Design review: an antibody Fv against a Streptomyces DUF1508 domain-containing protein

The target is a DUF1508 domain-containing protein from Streptomyces, and the binder is an antibody Fv made of a VH and a VL.

Target sequence: MTVTKDVDGADGGERPDTSGARCRIDVDADGAYSWRVVAQNGRVVAVSARPYGEYGHCRSAFETLCRDHAELAGAVQHTAGGNGWMWLLRDAAGGVVAVSARPYERHSTCRAAWQRFRALLTDMVEVTGSCP

Starting design: VH: QVQLQESGPGLVKPSETLSLTCTVSGGFSSRDYWSWVRQPPGKGLEWIGYIDDSGNTYYNPSLKSRLTISVDMSKSQFSLTLSSATAADTAVYYCARSSPSLPPFILDYWGQGTLVTVSS VL: DIVMTQSPLSLPVTPGEPASISCRSSQSPSYGDRPQYLAWYLQKPGQSPQLLIYLMLLRASGVPDRFSGSGSGTDFTLKISRVEAEDVGVYYCMQIRYKSSTFGQGTRLEIK

A model of the two together, with the target as the first chain:
Amino acid sequence: MTVTKDVDGADGGERPDTSGARCRIDVDADGAYSWRVVAQNGRVVAVSARPYGEYGHCRSAFETLCRDHAELAGAVQHTAGGNGWMWLLRDAAGGVVAVSARPYERHSTCRAAWQRFRALLTDMVEVTGSCP
Amino acid sequence: QVQLQESGPGLVKPSETLSLTCTVSGGFSSRDYWSWVRQPPGKGLEWIGYIDDSGNTYYNPSLKSRLTISVDMSKSQFSLTLSSATAADTAVYYCARSSPSLPPFILDYWGQGTLVTVSS
Amino acid sequence: DIVMTQSPLSLPVTPGEPASISCRSSQSPSYGDRPQYLAWYLQKPGQSPQLLIYLMLLRASGVPDRFSGSGSGTDFTLKISRVEAEDVGVYYCMQIRYKSSTFGQGTRLEIK
Repeated sequence: MTVTKDVDGADGGERPDTSGARCRIDVDADGAYSWRVVAQNGRVVAVSARPYGEYGHCRSAFETLCRDHAELAGAVQHTAGGNGWMWLLRDAAGGVVAVSARPYERHSTCRAAWQRFRALLTDMVEVTGSCP
Repeated sequence: QVQLQESGPGLVKPSETLSLTCTVSGGFSSRDYWSWVRQPPGKGLEWIGYIDDSGNTYYNPSLKSRLTISVDMSKSQFSLTLSSATAADTAVYYCARSSPSLPPFILDYWGQGTLVTVSS
Repeated sequence: DIVMTQSPLSLPVTPGEPASISCRSSQSPSYGDRPQYLAWYLQKPGQSPQLLIYLMLLRASGVPDRFSGSGSGTDFTLKISRVEAEDVGVYYCMQIRYKSSTFGQGTRLEIK
């Protein structure tokens, strides 16, 4: 279930493929909540590093991520199967809070992706408001 | 260099309470998730439960009615109690946690394990 | 509850040859389960388990690059491209879930 309607990417303009991205919070069969960031083209670009027991906790975790975006630090890791790269984001306390939704073919593309995701969080706080 | 060490009695009588403590050195954080896993002799690993960074506990359903996991931040310790012990609770008990560089549920640091035997 | 079924349960391997271990979950991933919270562990004789693979795809620090993980849906695989003597032990998959996690029953890898 999402609380926020899929807006036209209220932040429009010159932003890259993540323009108009939105946060969705989903619940699994165990009743655990996770957030994910979905680009305007429908691709999932990032997911929460953990599930949450309550919707409000999951939403607050994402909102904190948005508020504290400048303190997020990325790490890029090679997938064990060979030709892929994934990113992990840590908060100021060193805890992993977000991970890439998919592997990338090149290290440089993966590094750019987490930097774009971090920049996107500013826009989601200011334009689209909080995740639903 | 986080290190975990299980301690407690090696022998527990049937119907009594099995109690174990995990002492953590080299880094203890309120943001950590702390897990217990056990392994009956000659058998596979069985997940017992964990306590999260908010103090919420989640238990293996088969043990939930007898199980308590708690944390003592001041002593850098977390504990397991399992009431009404039976011979089926004989196992090596491990404490475990994630390293800070991993997502919180991924068990990277493990204690050496301690055997608890439930026998008269 | 989820049952994780490993095969084979016993895996004799000639040194230098590849090995492949399967793990199957009894339950399809729930909507929103991404990335897969699946881990692989090795328990060498007389030792505590050690993490090999996390999030299905990522190698833990210090793990040799001959170990790789893959999977989709309910089917997961650990591969060792060239088995070495130090790889002897029991391999466990673990599906990690918020309220309850589950280990597979283990695969014993032995040098023949």

Every structure and every effect on binding described here was computed, the effects from how a structure prediction model scored the interface, and none was measured. Residues are numbered sequentially along each chain, not by an antibody scheme.

1. The first design carried one mutation, VL L58K. I'd call L58K a predicted loser for binding the target, plainly worse than the starting design. L58 sits in CDR-L2, where its side chain packed against the target's T79 and M86. The lysine had no confidently modelled position there, so that packing could not be counted on. A likely reason is that a charged, flexible side chain is a poor substitute for a greasy one beside a methionine. The starting design remained the incumbent.

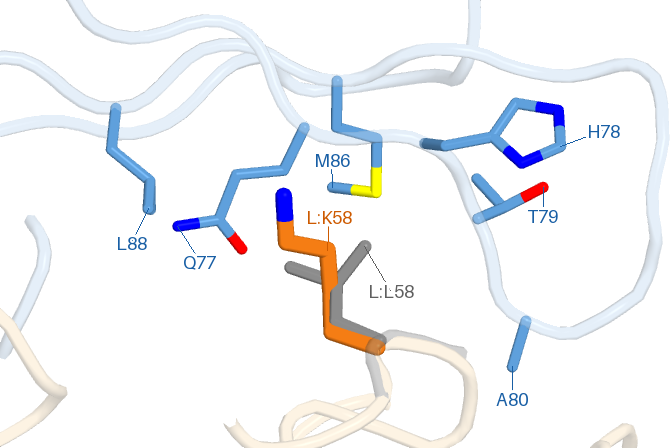
VL L58K laid onto the earlier design's pose, with the old side chain in gray, the new one in orange and the target's Q77, H78, T79, A80, M86 and L88 in blue. Throughout, dashed lines are the polar contacts of just the one model drawn; only those that persist from model to model count as bonds in the text.

2. The next design combined two CDR-L1 mutations, VL Y31P and VL Y37F. Predicted verdict on the pair: strongly stabilizing for binding, far better than the incumbent. Position 31 packed on the target's D26 both before and after. Y37 had hydrogen-bonded to the backbone of the target's S48, A49 and R50 while packing on A49; F37 gave up those hydrogen bonds and packed on V47 and A49. Elsewhere, VL D33 gained a hydrogen bond to the backbone of A29, and VL L57 gained packing on M86 and on the target's P103, while VL P35 lost V99. The gain may reflect a more greasy contact surface, but the two mutations came together and neither can be given the credit. Both were carried forward in the new incumbent.

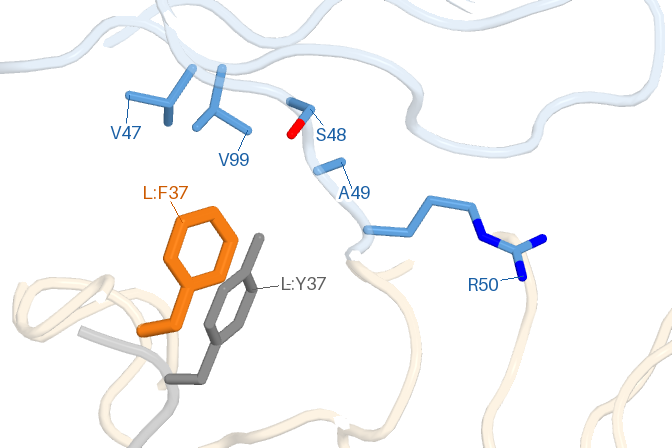
VL Y37F, shown with the target's V47, S48, A49, R50 and V99.

3. The design with VL R34L followed. Looking at R34L, the predicted binding verdict is unfavorable, plainly so against the incumbent. R34, also in CDR-L1, hydrogen-bonded to the backbone of the target's S48 and packed on R50. Leucine packed on S34, R50 and P51 instead, but it could not replace the hydrogen bond. The salt bridge between VL R97 and the target's D30 also disappeared from the model, as did D33's bond to A29. The loss of polar pairing is the likeliest reason, since the new side chain was not short of packing. The incumbent stood, with R34 in place.

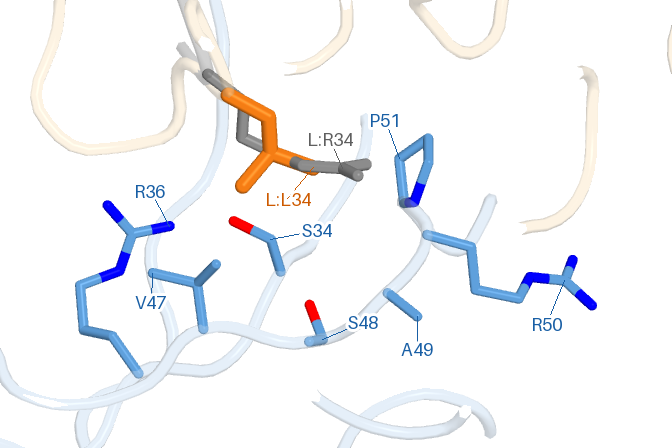
VL R34L, shown with the target's S34, R36, V47, S48, A49, R50 and P51.

4. Two CDR-L1 mutations were made together here, VL S28A and VL F37H. I'd call the S28A and F37H pair a heavy predicted loser for binding the target, far worse than the incumbent. S28 had no steady contact with the target, and neither did its alanine replacement. F37 had packed on V47 and A49, whereas H37 only just reached A49. VL L57 also lost its packing on M86, and VL S100 its hydrogen bond to D30. Histidine is smaller and more polar than phenylalanine, which may suit this greasy patch less well, though the pair does not isolate that effect. Neither mutation was kept.

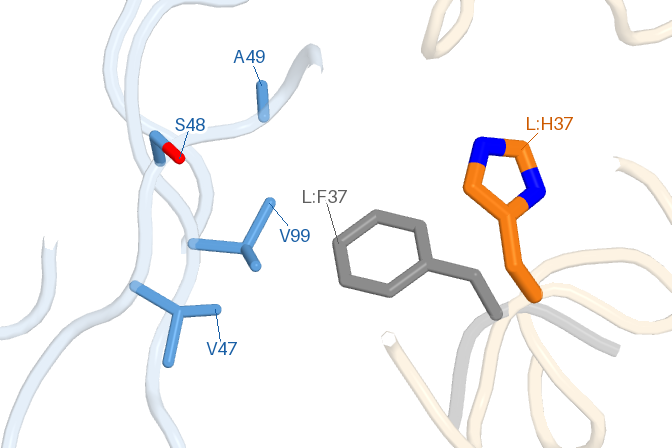
VL F37H, shown with the target's V47, S48, A49 and V99.

5. This design paired VL D33E, in CDR-L1, with VL Y54H, in the framework. Predicted verdict on the pair: strongly destabilizing for binding, with the design falling far below the incumbent. E33 kept the hydrogen bond to the backbone of the target's A29, but its longer side chain came close to D28, which carries the same negative charge. Y54 had hydrogen-bonded to Q77, and H54 found no steady partner. Repulsion at D28 and the lost bond at Q77 are both plausible causes, and the design cannot separate them. The incumbent kept D33 and Y54.

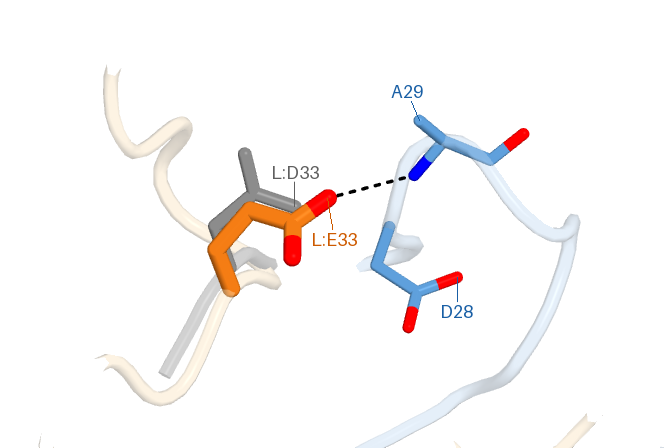
VL D33E, shown with the target's D28 and A29.

6. A single CDR-L2 mutation came next, VL M56E. Looking at M56E, the predicted binding verdict is highly favorable, far better than the incumbent. Neither the methionine nor the glutamate had a steady contact with the target, so the direct contacts do not explain the result. What did change was the modelled pose. VH P103 now packed on the target's A49, VL P35 on A101 and VL F37 on P51. In exchange, VH R31 lost A93, VL D33 lost its bond to A29 and VL Y54 lost its bond to Q77. Whether the glutamate caused that shift through its charge is not something these contacts can show. M56E joined Y31P and Y37F in the new incumbent.

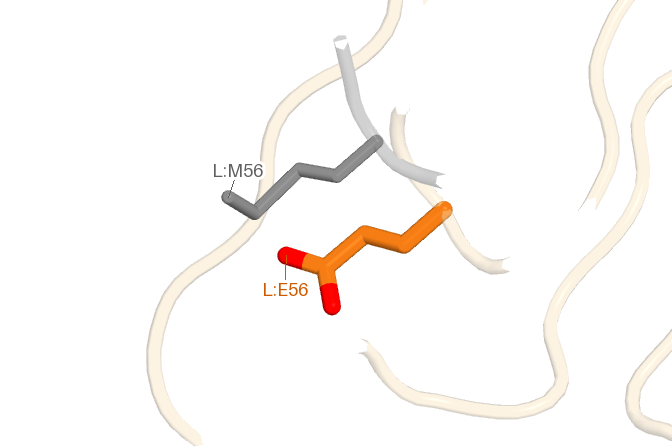
VL M56E, with no target residue close enough to be drawn.

7. Two CDR-L1 mutations were combined, VL D33Y and VL P35I. I'd call the D33Y and P35I pair a heavy predicted loser for binding the target, far worse than the incumbent. D33 had been only loosely near V44, V47, A101 and R102; Y33 hydrogen-bonded to the target's S34 and packed on R36 and V47. P35 had packed on M86 and A101, and I35 packed on M86, R102 and the target's P103. Those look like gains, but VL R34 lost V47 and its bond to the S48 backbone, and VL F37 lost A49. One reading is that the bulkier side chains disturbed their neighbors, without showing which was responsible. Neither was carried forward.

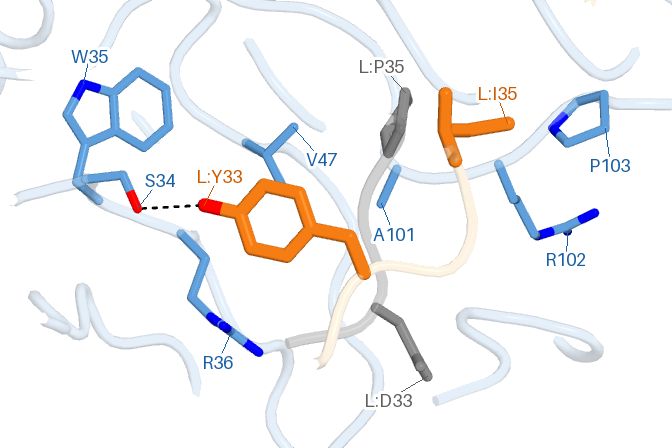
VL D33Y and VL P35I, shown with the target's S34, W35, R36, V47, A101, R102 and P103.

8. This design changed only VL F37, to glutamine. Predicted verdict on F37Q: strongly destabilizing for binding, far worse than the incumbent. F37 packed on the target's A49, R50 and P51. Q37 traded that packing for a hydrogen bond to the backbone of A49. VL D33 picked up a salt bridge with R36, which evidently did not make up the difference in the prediction. The probable reason is that the site rewards a broad aromatic face more than a polar side chain. F37 stayed in the incumbent.

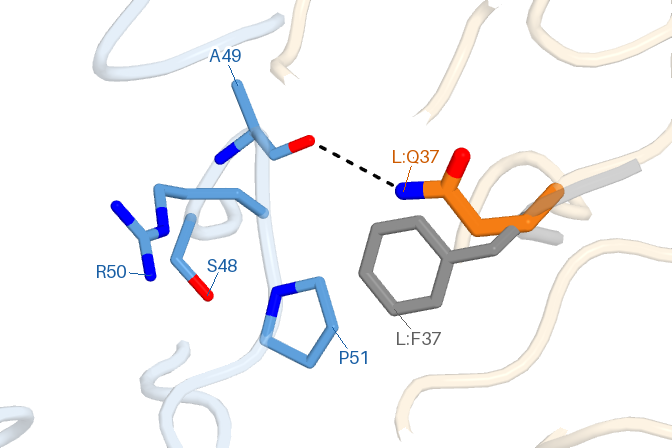
VL F37Q, shown with the target's S48, A49, R50 and P51.

9. VL F37Q was made again, this time with VL Y98E in CDR-L3. Looking at F37Q with Y98E, the predicted binding verdict is very unfavorable, far below the incumbent. Q37 bonded to the backbone of A49 and kept some packing on P51. Y98 had packed on P51, Y52 and G53; E98 formed a salt bridge with the target's R50, still touched P51 and Y52, and hydrogen-bonded to the backbone of G53. F37Q alone was already predicted to be far worse, so this design says little about Y98E itself. The new salt bridge did not rescue the pair, and the incumbent was unchanged.

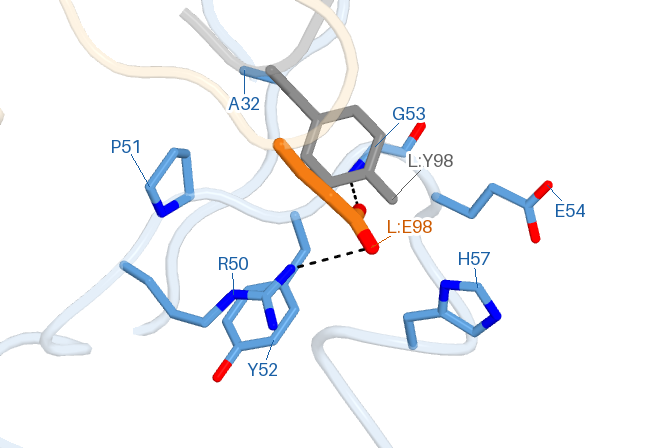
VL Y98E, shown with the target's A32, R50, P51, Y52, G53, E54 and H57.

10. The mutation here was VL D33I, in CDR-L1. I'd call D33I a heavy predicted loser for binding the target, far worse than the incumbent. D33 made only light contact with the target's V44, V47, A101 and R102, and the isoleucine had no reliably modelled position. Losing a negative charge near the positively charged R102 may have hurt, but contacts this thin leave the size of the drop largely unexplained. D33 was retained.

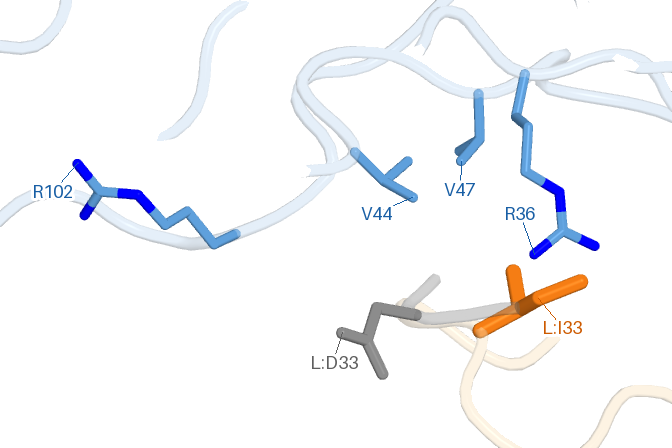
VL D33I, shown with the target's R36, V44, V47 and R102.

11. This design carried VL F37Y, restoring the starting residue at that position while keeping Y31P and M56E. Predicted verdict on F37Y: neutral for binding, about level with the incumbent. Y37 held the packing on A49, R50 and P51 and added hydrogen bonds to S34 and S48 and to the backbone of S48 and R50. The likely lesson is that the aromatic ring matters here, while the extra hydroxyl brings no clear net benefit. With nothing gained, the incumbent kept F37.

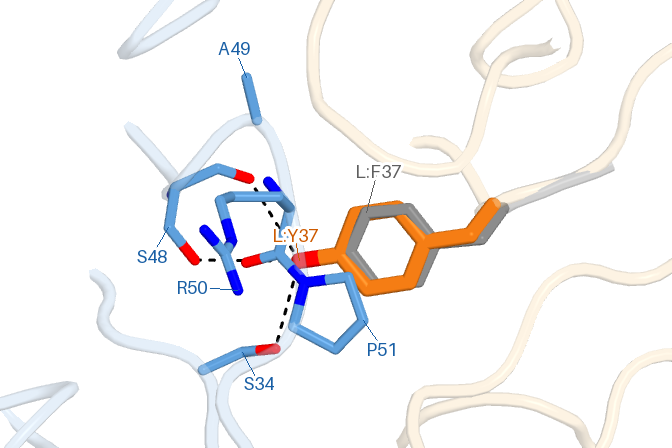
VL F37Y, shown with the target's S34, S48, A49, R50 and P51.

12. The heavy chain was changed in this design, with VH P103R in CDR-H3. Looking at P103R, the predicted binding verdict is very unfavorable, far worse than the incumbent. P103 packed on the target's A49 and V96, while R103 had only slight contact with A49 and R50. VL L57 and L58 also lost their packing on M86. A plausible reason is that a long, positively charged side chain suits neither the small greasy surface nor the nearby arginine. P103 remained.

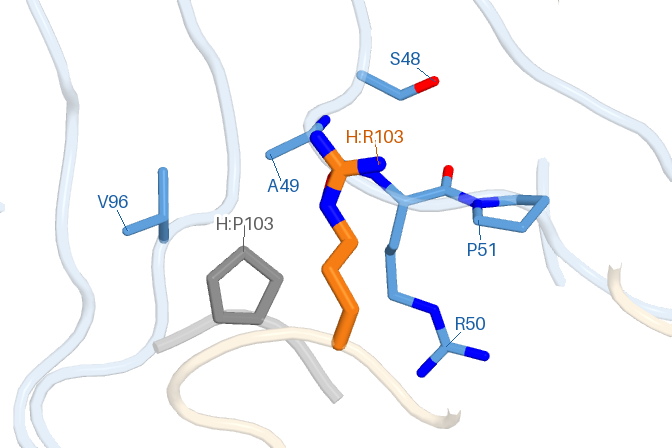
VH P103R, shown with the target's S48, A49, R50, P51 and V96.

13. VL Y98R, in CDR-L3, was made alone. I'd call Y98R a heavy predicted loser for binding the target, far worse than the incumbent. Y98 packed on the target's P51, Y52 and G53. R98 reached the other way, hydrogen-bonding to the backbone of D30 and packing on A32 and G53, so the contacts with P51 and Y52 were gone. Losing an aromatic side chain from that surface is the likely cost. The incumbent kept Y98.

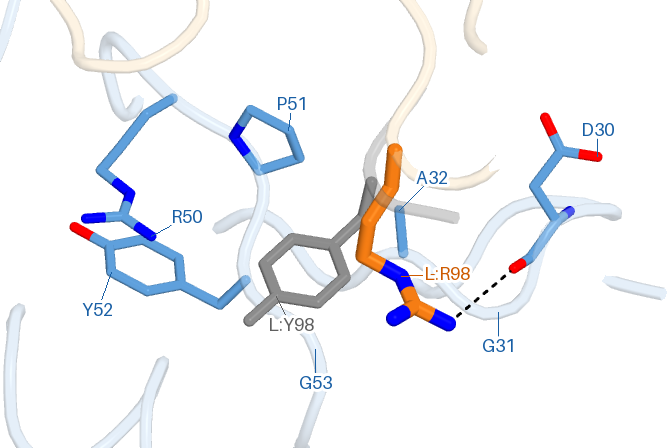
VL Y98R, shown with the target's D30, G31, A32, R50, P51, Y52 and G53.

14. This design joined VH R31S, in CDR-H1, to VL F37R, in CDR-L1. Predicted verdict on the pair: strongly destabilizing for binding, far worse than the incumbent. Position 31 of VH had no steady contact before or after. R37 hydrogen-bonded to the backbone of S48 and still packed on R50 and P51, but the packing on A49 was lost, and VH P103 left A49 too. Placing a positive charge against the target's R50 is a reasonable suspect, though R31S cannot be formally excluded. Both mutations were dropped.

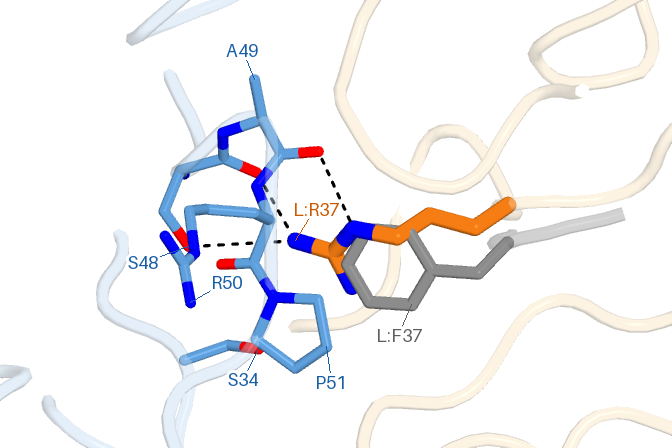
VL F37R, shown with the target's S34, S48, A49, R50 and P51.

15. VH Y33W, in CDR-H1, was the only change here. Looking at Y33W, the predicted binding verdict is unfavorable, plainly worse than the incumbent. Y33 hydrogen-bonded to the target's R50; W33 packed on R50 instead. VH D53 gained a salt bridge with the same arginine, yet the design still fell short. The lost hydrogen bond may be the reason, since the larger ring was not lacking contact. Y33 stayed.

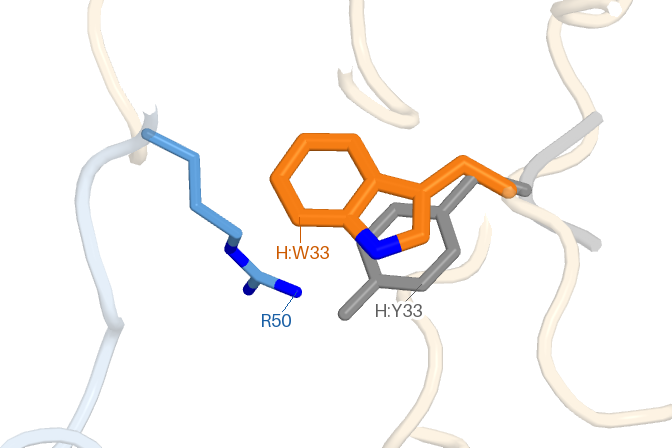
VH Y33W, shown with the target's R50.

16. The mutation in this design was VL S100P, in CDR-L3. I'd call S100P a heavy predicted loser for binding the target, far worse than the incumbent. S100 only grazed the target's D30, and the proline had no confidently modelled position. So little contact was at stake that the interface does not explain the result; proline's rigidity may have disturbed the loop. The incumbent was unchanged.

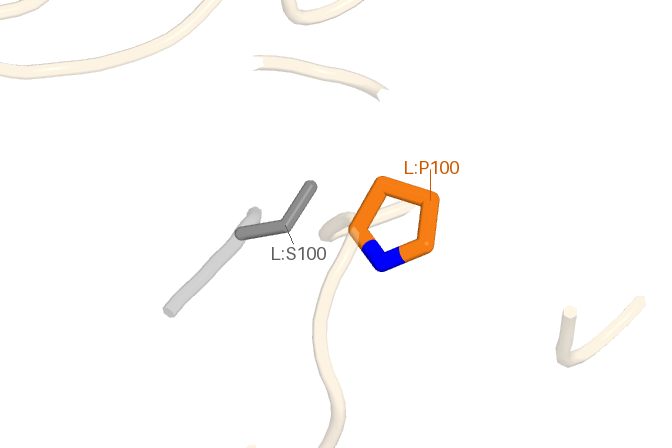
VL S100P, with no target residue close enough to be drawn.

The best design overall was therefore the one carrying VL Y31P, Y37F and M56E, predicted to bind far better than the starting design.

Final design: VH: QVQLQESGPGLVKPSETLSLTCTVSGGFSSRDYWSWVRQPPGKGLEWIGYIDDSGNTYYNPSLKSRLTISVDMSKSQFSLTLSSATAADTAVYYCARSSPSLPPFILDYWGQGTLVTVSS VL: DIVMTQSPLSLPVTPGEPASISCRSSQSPSPGDRPQFLAWYLQKPGQSPQLLIYLELLRASGVPDRFSGSGSGTDFTLKISRVEAEDVGVYYCMQIRYKSSTFGQGTRLEIK

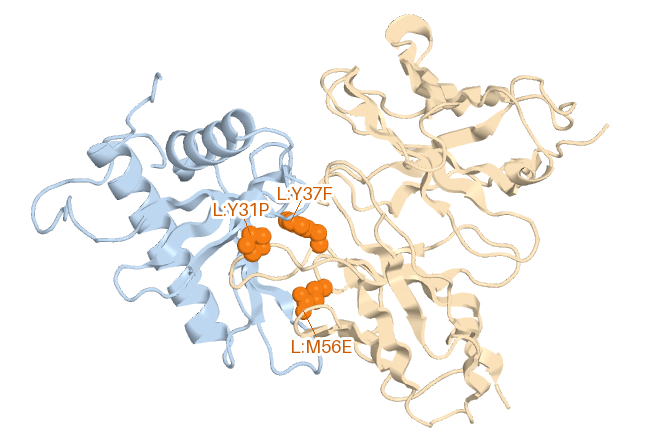
The whole final complex, target in pale blue and binder in pale orange, with the side chains that differ from the start (VL Y31P, Y37F and M56E) as orange spheres.

What this target wants, as far as the predictions go, is a greasy and aromatic center with well-placed polar contacts around it. At VL 37, facing the target's A49, R50 and P51, they favor an aromatic ring: phenylalanine and tyrosine came out level, glutamine alone was far worse, and histidine and arginine fared badly in pairs. VL 98 favors tyrosine against P51, Y52 and G53; arginine was far worse, and glutamate was never tested apart from F37Q. VH P103 favors staying small and uncharged near A49 and V96, and VL L58 favors staying greasy beside M86 and L88.

The polar positions need closer matching. VL R34 is favored for its bond to the S48 backbone, and VH Y33 for its bond to the target's R50. VL R97 and K99 put positive charge beside the target's D30, a sensible pairing to preserve, though neither was mutated. VL D33 is best left alone: isoleucine was far worse by itself, while glutamate and tyrosine failed only in company.

VL Y31P looks worth keeping, but it was never separated from Y37F. M56E earned its place without touching the target, so its benefit should be treated as unexplained. The main things to avoid are charge in the greasy center, proline at VL 100, and the assumption that a new hydrogen bond or salt bridge will pay for lost packing.